# Side-chain swaps in a nanobody against an SCP2 domain-containing protein

The target is an SCP2 domain-containing protein from Alcaligenaceae.

Target sequence: MIDIQESLAQLPERFNKKLYFVQHAKRLNTRFLLVSGDASYRIQILEGKVAAVQTGPFIMGEWDFCIRADEDTWQIFWSPAPPPGYHDVMALSKARRMSIQGNIYPFMSNLLYFKELLSTVRHPGATK

Starting nanobody (the binder), numbered sequentially like the target: QVQLVESGGGLVQAGGSLRLSCAASESTFRFLWMGWFRQAPGPEREFVATIFDDGENTYYRNSVKGRFTISRDNAKNTVYLQMNNMKPEDTAVYYCAAYGESDGGGGDYTQYWGQGTQVTVSS

In silico complex, binder last:
């Protein structure tokens, strides 16, 4: 079990060191929600860097898209060895265990970027 | 090794239609989704549309909703993009994409890309 709030709060320090992903996403500017059960987190990306992580709830939301699942799904997704199909947001979306809602253009256009961003939570003490 | 081969590009007048198709080289290899991206003169490929292997779950870029329809034939590992009411801003190289397990196995997912097909919409 990981502390989701604490792990997400460490994303600017841990993800922004992955210069390949940051430099190849210089045109990416977006805000998205990560929703875990009743908890929500807004993650802002400016020019490929994680610029802010804020804990909800949000009264008036400005975000492009959200990735929603219950906490159990996120905990399995972030486990060291997820079962087949739990290792990937798109696979979980097909299985209706996650949903991607809103303006999905930034997510779909940068799928491998977001895969690496989210995988950074799985290993909070290591950059690779 | 999987290769994606696009066809159906060309020149069309504004308001016209084109149908793109893309076949995977190994028809028994199945992808979680297949789809289309495009690149106008400029820096990046932009998302257009995807369809999951159930043939029903789809995503579209907002600017093409209602004009473009994506479909797939899983027996042939082929994806189609029907592009109607085309506009000059649709002019781009259209790339087929697929998302699924790597050719060598290993269980993690990656993206595969075709070579691209030029689509030009004249005024």
């Amino acid at each position: 079990m990981i502390d989701i709030q604490e792990s997400l709060a460490q994303l600017p320090e841990r993800f922004n060191k992955k210069l390949y992903f940051v430099q190849h996403a210089k045109r990416l500017n977006t805000r998205f929600l990560l929703v875990s059960g009743d908890a929500s987190y807004r993650i802002q990306i400016l020019e490929g860097k994680v610029a802010a992580v804020q804990t909800g709830p949000f009264i008036m939301g400005e975000w492009d898209f959200c990735i929603r699942a219950d906490e159990d799904t996120w905990q399995i997704f972030w486990s060291p060895a997820p079962p087949p199909g739990y290792h990937d947001v798109m696979a979980l979306s097909k299985a209706r265990r996650m949903s991607i809602q809103g303006n999905i253009y930034p997510f779909m256009s940068n799928l491998l970027y977001f895969k690496e961003l989210l995988s950074t939570v799985r290993h909070p003490g290591a950059t690779k | 090794q999987v290769q994606l081969v696009e066809s159906g590009g060309g020149l069309v007048q504004a308001g016209g239609s084109l149908r793109l198709s893309c076949a995977a080289s190994e028809s028994t290899f199945r992808f979680l989704w297949m789809g289309w991206f495009r690149q106008a003169p400029g820096p990046e490929r932009e998302f257009v549309a995807t369809i999951f292997d159930d043939g029903e779950n789809t995503y579209y870029r907002n600017s093409v909703k209602g004009r473009f329809t994506i479909s797939r034939d899983n027996a042939k590992n082929t994806v189609y993009l029907q592009m109607n009411n085309m506009k000059p801003e649709d002019t781009a190289v259209y790339y087929c994409a697929a998302y699924g397990e790597s050719d060598g196995g290993g269980g993690d997912y990656t993206q595969y890309w075709g070579q691209g097909t030029q689509v030009t919409v004249s005024s």

All structures and outcomes here are computed by a structural model, so they are plausible but untested.

1. What's the binding verdict on D53E, G107Q, D108H and Q111G? Much weaker binding is predicted. In the starting binder, Asp53 in CDR2 forms a salt bridge with target Lys94. In CDR3, the Gly107 backbone hydrogen-bonds to target His87, Asp108 pairs with target Lys115, and Gln111 grazes target Leu111 and Leu112. The variant has no reliable pose, so no single swap can be blamed. The starting design remains the running best.

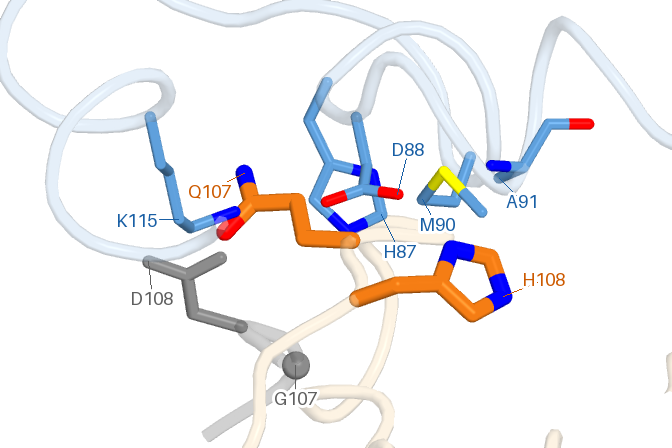
D108H and G107Q, laid onto the earlier pose near target His87, Asp88 and Lys115, with old side chains gray, new ones orange and target residues blue. Each close-up shows one of several predicted models, with close polar atoms joined by dashes; a bond that most other predictions lack is treated as absent in the text.

2. Does the T50Y, F52I, D108E, Y109S variant bind more tightly or more loosely than the running best? Far more loosely, by prediction. In CDR2, Tyr50 keeps threonine's contact with target Met108 and adds Ile104, while Ile52 holds target Lys94 but loses phenylalanine's contact with Met90. Glu108 preserves the salt bridge. Ser109 trades tyrosine's packing against target His87 and Asp88 for a backbone hydrogen bond to Lys115. Framework Phe47 also leaves target Met108 and Ser109. The lost aromatic packing may outweigh the gains.

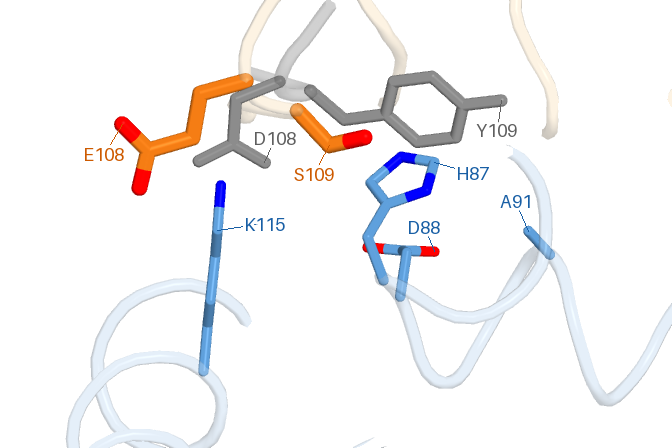
Y109S and D108E beside target His87, Asp88, Ala91 and Lys115.

3. What follows for binding from L32W, T50I, Y99G and Y109P? Greatly reduced binding is expected. Trp32 in CDR1 meets the same target residues as leucine: Met90, Ala91 and Lys94. Ile50 leaves target Met108, and Pro109 moves to target Leu112. Gly99 in CDR3 forfeits tyrosine's hydrogen bond to target Asp88 and its packing against Asp88, Met90 and Leu111. The whole binder shifts, plausibly because both CDR3 rings are gone.

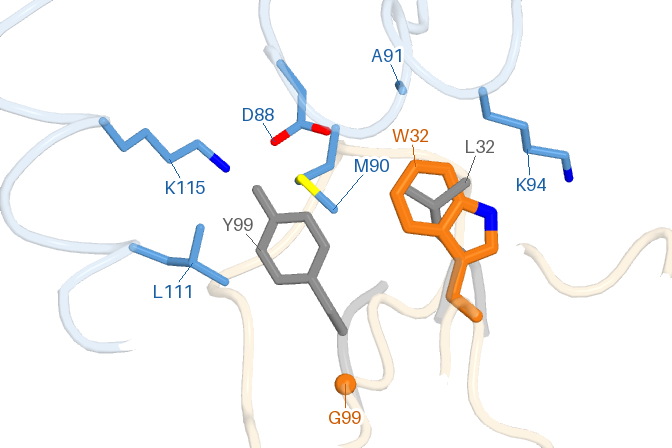
L32W and Y99G near target Asp88, Met90, Ala91, Lys94 and Leu111.

4. How do L32I, F52H, D108N and Y109F fare? Unfavorably: predicted binding is much weaker, and the model cannot place the binder with confidence. The swaps look conservative, but His52 brings a more polar ring to target Met90, and Asn108 removes the charge facing target Lys115. Ile32 changes branching and Phe109 drops a hydroxyl. Their separate effects are unknown.

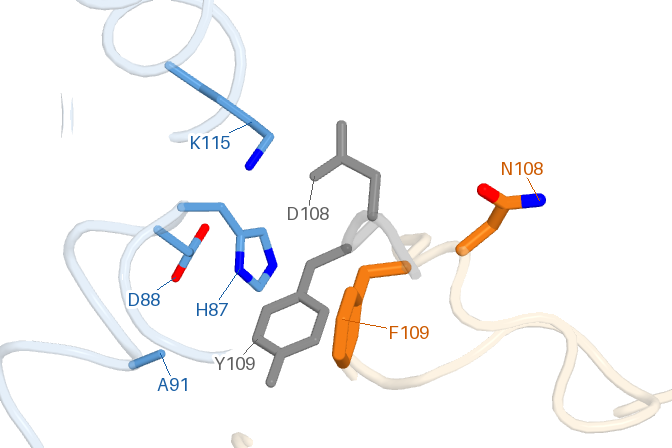
Y109F and D108N, laid onto the earlier pose near target His87, Asp88 and Lys115.

5. Would L32I, W33L, Y99E and G107R tighten or loosen binding? They are predicted to loosen it greatly, leaving no dependable pose. The binder's Trp33 in CDR1 spans target Met90, Met108 and Leu111, and leucine has less reach. Glu99 would put a negative charge where tyrosine hydrogen-bonds to target Asp88. Repulsion there is a reasonable suspect, though it is not tested alone.

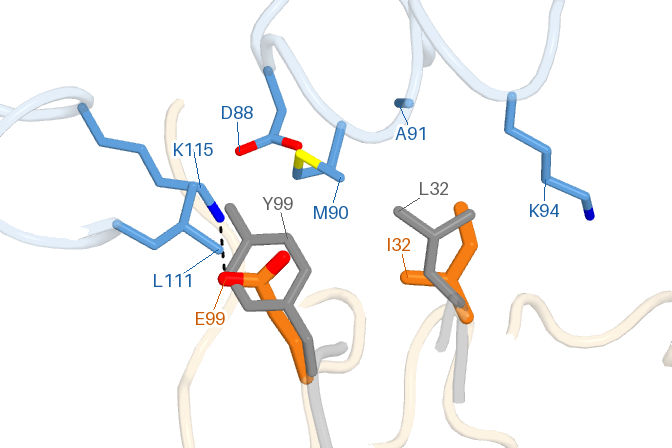
Y99E and L32I near target Asp88, Met90, Lys94 and Leu111.

6. What is the binding consequence of T50N and G107F? Computed binding falls sharply, and the placement becomes uncertain. Asn50 offers a polar amide to the greasy target Met108. Phe107 adds bulk where the binder's backbone meets target His87. Glycine allows backbone angles that other residues find costly, so the loop may also be strained.

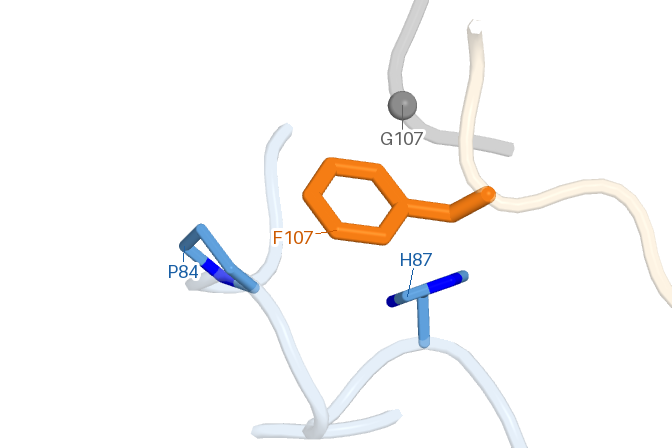
G107F beside target Pro84 and His87.

7. What's the verdict on L32D with D108N? Much weaker binding is predicted, with no trustworthy pose. Asp32 would press a charge against target Met90 and Ala91, where leucine supplies a nonpolar surface. Nearby target Lys94 evidently does not rescue the variant. Asn108 meanwhile gives up the charge needed to pair with target Lys115.

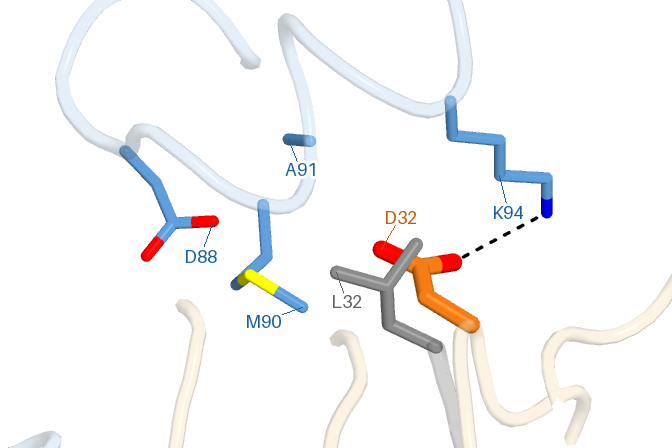
L32D near target Asp88, Met90, Ala91 and Lys94.

8. Does the D108N, Q111R variant hold the target more tightly or more loosely? Far more loosely, the model predicts. Asn108 exchanges the salt bridge with target Lys115 for a hydrogen bond to His87. Arg111 only brushes target Met108 and Leu111, hydrophobic residues with little to offer a charge, and framework Pro43 loses target Arg27. A pose survives with Asn108 here, which suggests that Asp32 contributed to its loss in step 7.

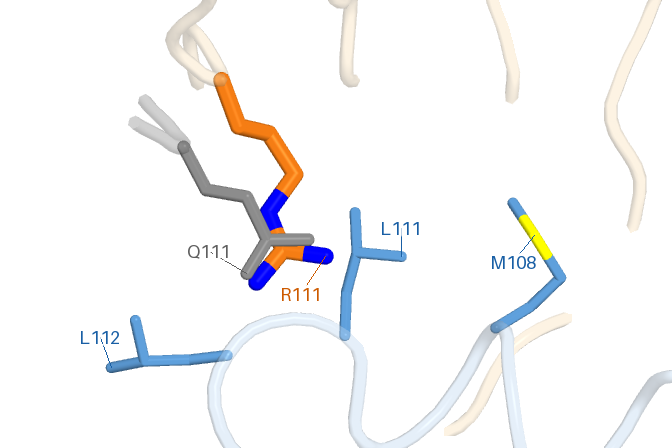
Q111R beside target Met108, Leu111 and Leu112.

9. What do D53W and Y99N do to binding? They greatly reduce it in the prediction, and no clear pose emerges. Trp53 cannot form aspartate's salt bridge with target Lys94. Asn99 is probably too short and polar to reach target Asp88 while covering Met90 and Leu111, as tyrosine does.

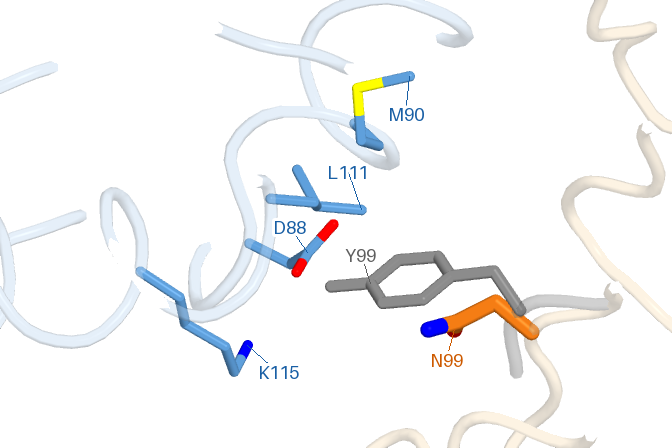
Y99N, laid onto the earlier pose near target Asp88, Met90 and Leu111.

10. What's the binding verdict on L32T, F52L, G107R and Y109Q? Much weaker binding is expected. Thr32 and Leu52 shrink the side chains around target Met90 and Lys94, while Arg107 and Gln109 bring flexible polar chains toward target His87. Two parts of the interface change at once, and the model finds no convincing pose to tell their effects apart.

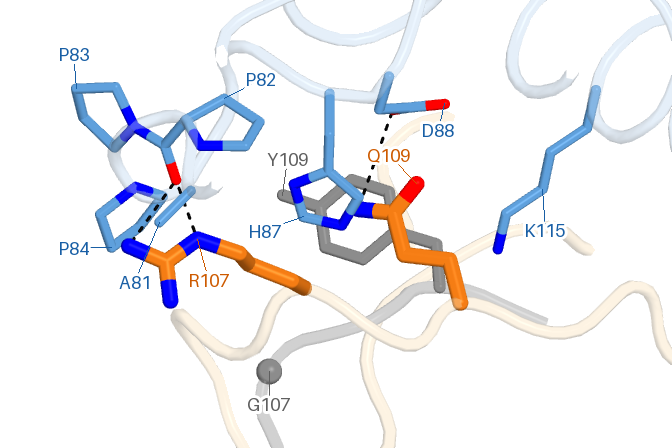
Y109Q and G107R near target Pro84, His87, Asp88 and Lys115.

11. Would D53K and Q111Y bind more tightly or more loosely than the running best? Far more loosely, by prediction, with the pose left unresolved. Lys53 turns an attraction to target Lys94 into a likely repulsion. Tyr111 puts a large ring where glutamine only skims target Leu111 and Leu112. Charge reversal is the simpler explanation, but crowding is possible too.

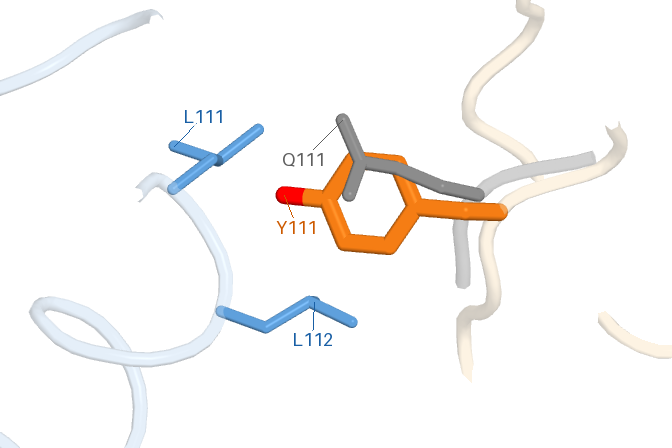
Q111Y, laid onto the earlier pose beside target Leu111 and Leu112.

12. What follows from D53E, Y59L, Y99R and D108S? Predicted binding drops steeply, and the binder has no settled position. Tyr59 in CDR2 lies against target Met90 and Ile104 and hydrogen-bonds to Ser93, a bond that leucine cannot make. Arg99 could in principle pair with target Asp88, but would bring charge to Met90 and Leu111. The swaps at 53 and 108 also alter both salt bridges.

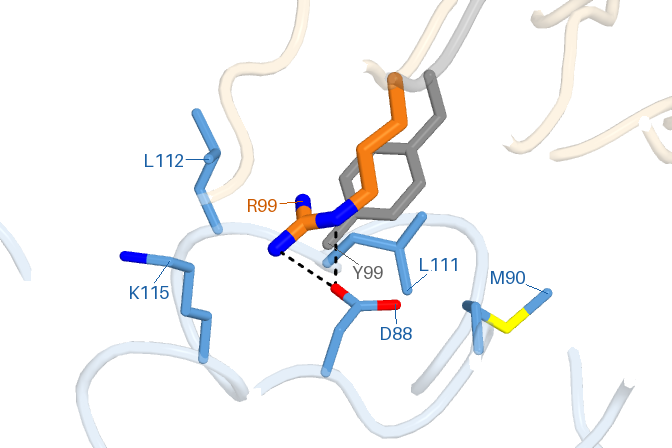
Y99R near target Asp88, Met90, Leu111 and Lys115.

13. How do G107N and Y109H fare? Weaker binding is predicted, though the loss is milder than in earlier steps. Asn107 keeps the backbone hydrogen bond to target His87. His109 retains the packing against target His87 and Asp88, adding a hydrogen bond to His87 and a backbone one to Lys115. Framework Glu44 gains a salt bridge with target Arg27. These contacts do not explain the decline.

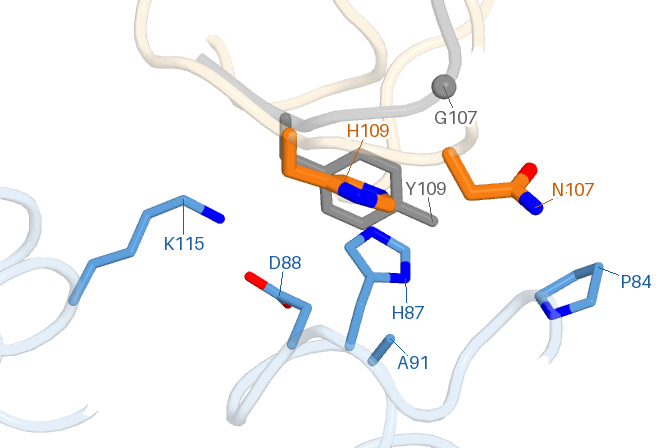
Y109H and G107N near target Pro84, His87, Asp88 and Lys115.

14. Do D53E and D108S tighten or loosen binding? They loosen it greatly in the model, which yields no credible pose. Glu53 keeps its charge, but an extra methylene may misalign it with target Lys94. Ser108 cannot form a salt bridge with target Lys115. Either could be responsible, and the starting design is still the running best.

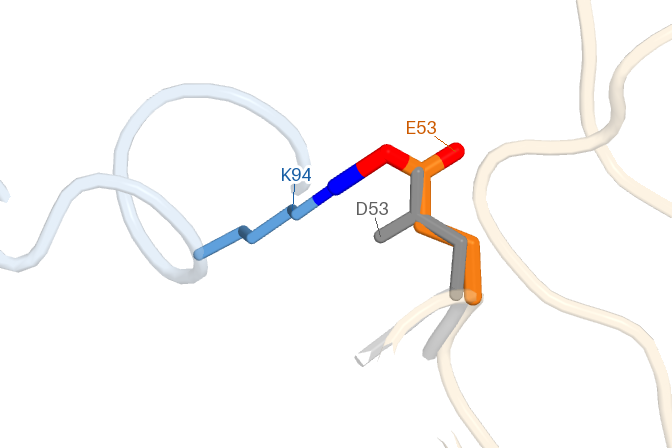
D53E beside target Lys94.

15. What is the binding consequence of W33L, D103Y, G106Y and T110S? Enhanced binding is predicted, and all four swaps carry forward. Leu33 keeps target Met90 but releases Met108 and Leu111. In CDR3, positions 103 and 106 make no lasting target contact before or after, and Ser110 just reaches target Leu112. The framework contacts rearrange: Phe37 meets target Ser109 and Asn62 gains a backbone hydrogen bond to target Tyr105. The binder's Leu32 loses target Lys94, Glu46 loses Tyr105, and Phe47 loses its hydrogen bond to Ser109. The contacts give no clear reason for the gain, which could involve CDR3 shape. W33L also appeared in step 5, so its effect cannot be read from either group.

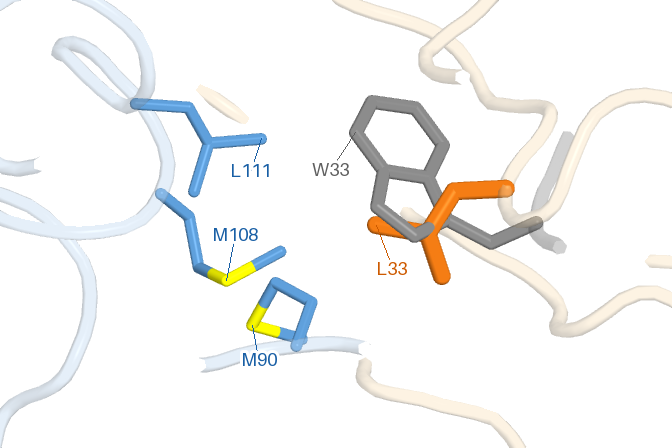
W33L beside target Met90, Met108 and Leu111.

16. What's the verdict on T50Y with F52T? Favorable: stronger binding is predicted, and this becomes the running best. Tyr50 rests against target Leu111, where threonine touched Met108. Thr52 gives up phenylalanine's contacts with target Met90 and Lys94. The binder's Leu32 regains target Lys94, Phe47 meets Ser109 and Tyr59 meets Met108, while Phe37 leaves Met108 and the Asn62 hydrogen bond goes. T50Y was part of a losing variant in step 2, with Trp33 still present. Perhaps the smaller Leu33 and Thr52 now make room for the ring to reach target Leu111, though no variant isolates this.

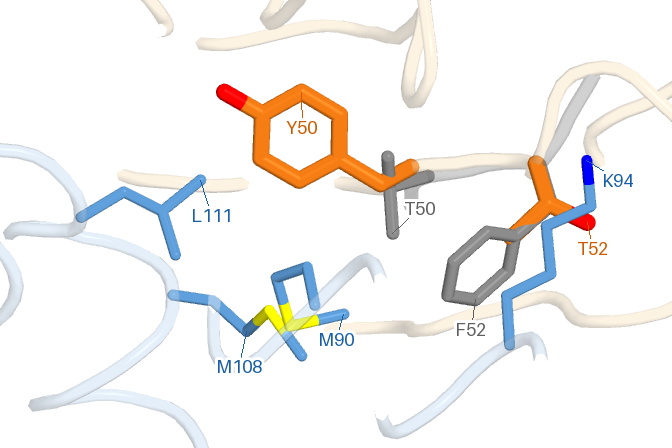
T50Y and F52T near target Met90, Lys94, Met108 and Leu111.

17. Does the Y59L, G107H variant bind more tightly or more loosely than the running best? Far more loosely, by prediction, and without a reliable pose, so neither swap is kept. The binder's Tyr59 now spans target Met90, Ile104 and Met108, a surface that leucine probably covers less well. His107 may disturb the backbone's approach to target His87.

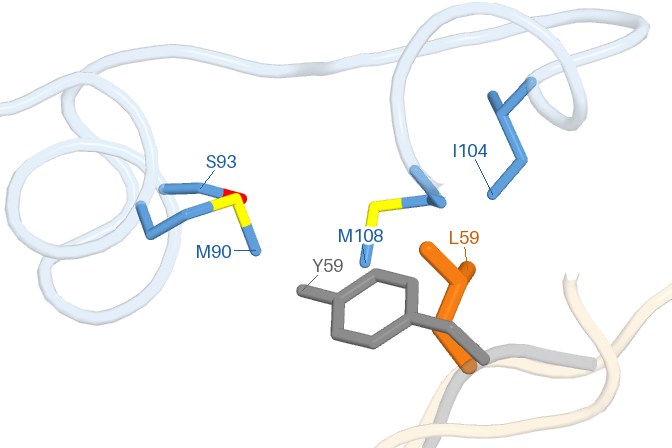
Y59L near target Met90, Ser93, Ile104 and Met108.

The overall best is the design from step 16, carrying W33L, T50Y, F52T, D103Y, G106Y and T110S. It is predicted to bind far better than the start, with a confidently modelled interface.

Final sequence: QVQLVESGGGLVQAGGSLRLSCAASESTFRFLLMGWFRQAPGPEREFVAYITDDGENTYYRNSVKGRFTISRDNAKNTVYLQMNNMKPEDTAVYYCAAYGESYGGYGDYSQYWGQGTQVTVSS

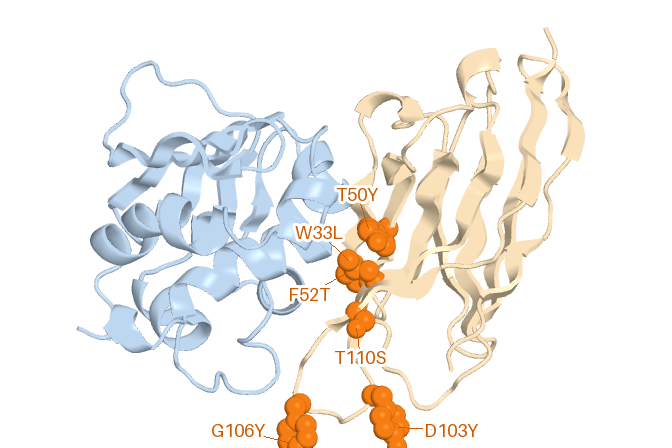
The whole final complex, with the target pale blue, the binder pale orange and side chains that differ from the start as orange spheres.

What does this target want from a binder? The predictions favor nonpolar and aromatic cover for its helical surface around Met90, Ile104, Met108 and Leu111. The binder supplies it with Leu32 and Leu33 at target Met90, Tyr50 at Leu111, and Tyr59 across Met90, Ile104 and Met108. Positions 33, 50 and 52 seem best chosen together, with one large ring between two smaller side chains. The framework contributes too: Phe37, Phe47 and Arg61 together cover target Tyr105, Met108 and Ser109, and Glu44 pairs with target Arg27.

At the polar edges, the predictions favor the binder's Asp53 opposite target Lys94, Tyr99 with its hydroxyl on Asp88 and its ring on Met90 and Leu111, and Gly107 and Tyr109 at His87. Every variant that changes one of these is predicted to bind worse. The same holds for the binder's Asp108, although its salt bridge is absent from the final model.

The predictions argue against charges facing the hydrophobic patch, altering the aspartate opposite target Lys94, adding a side chain at binder position 107, and removing the rings at 59, 99 or 109. Extra hydrogen bonds alone do not ensure better predicted binding. Since every step combines swaps, these preferences remain inferences.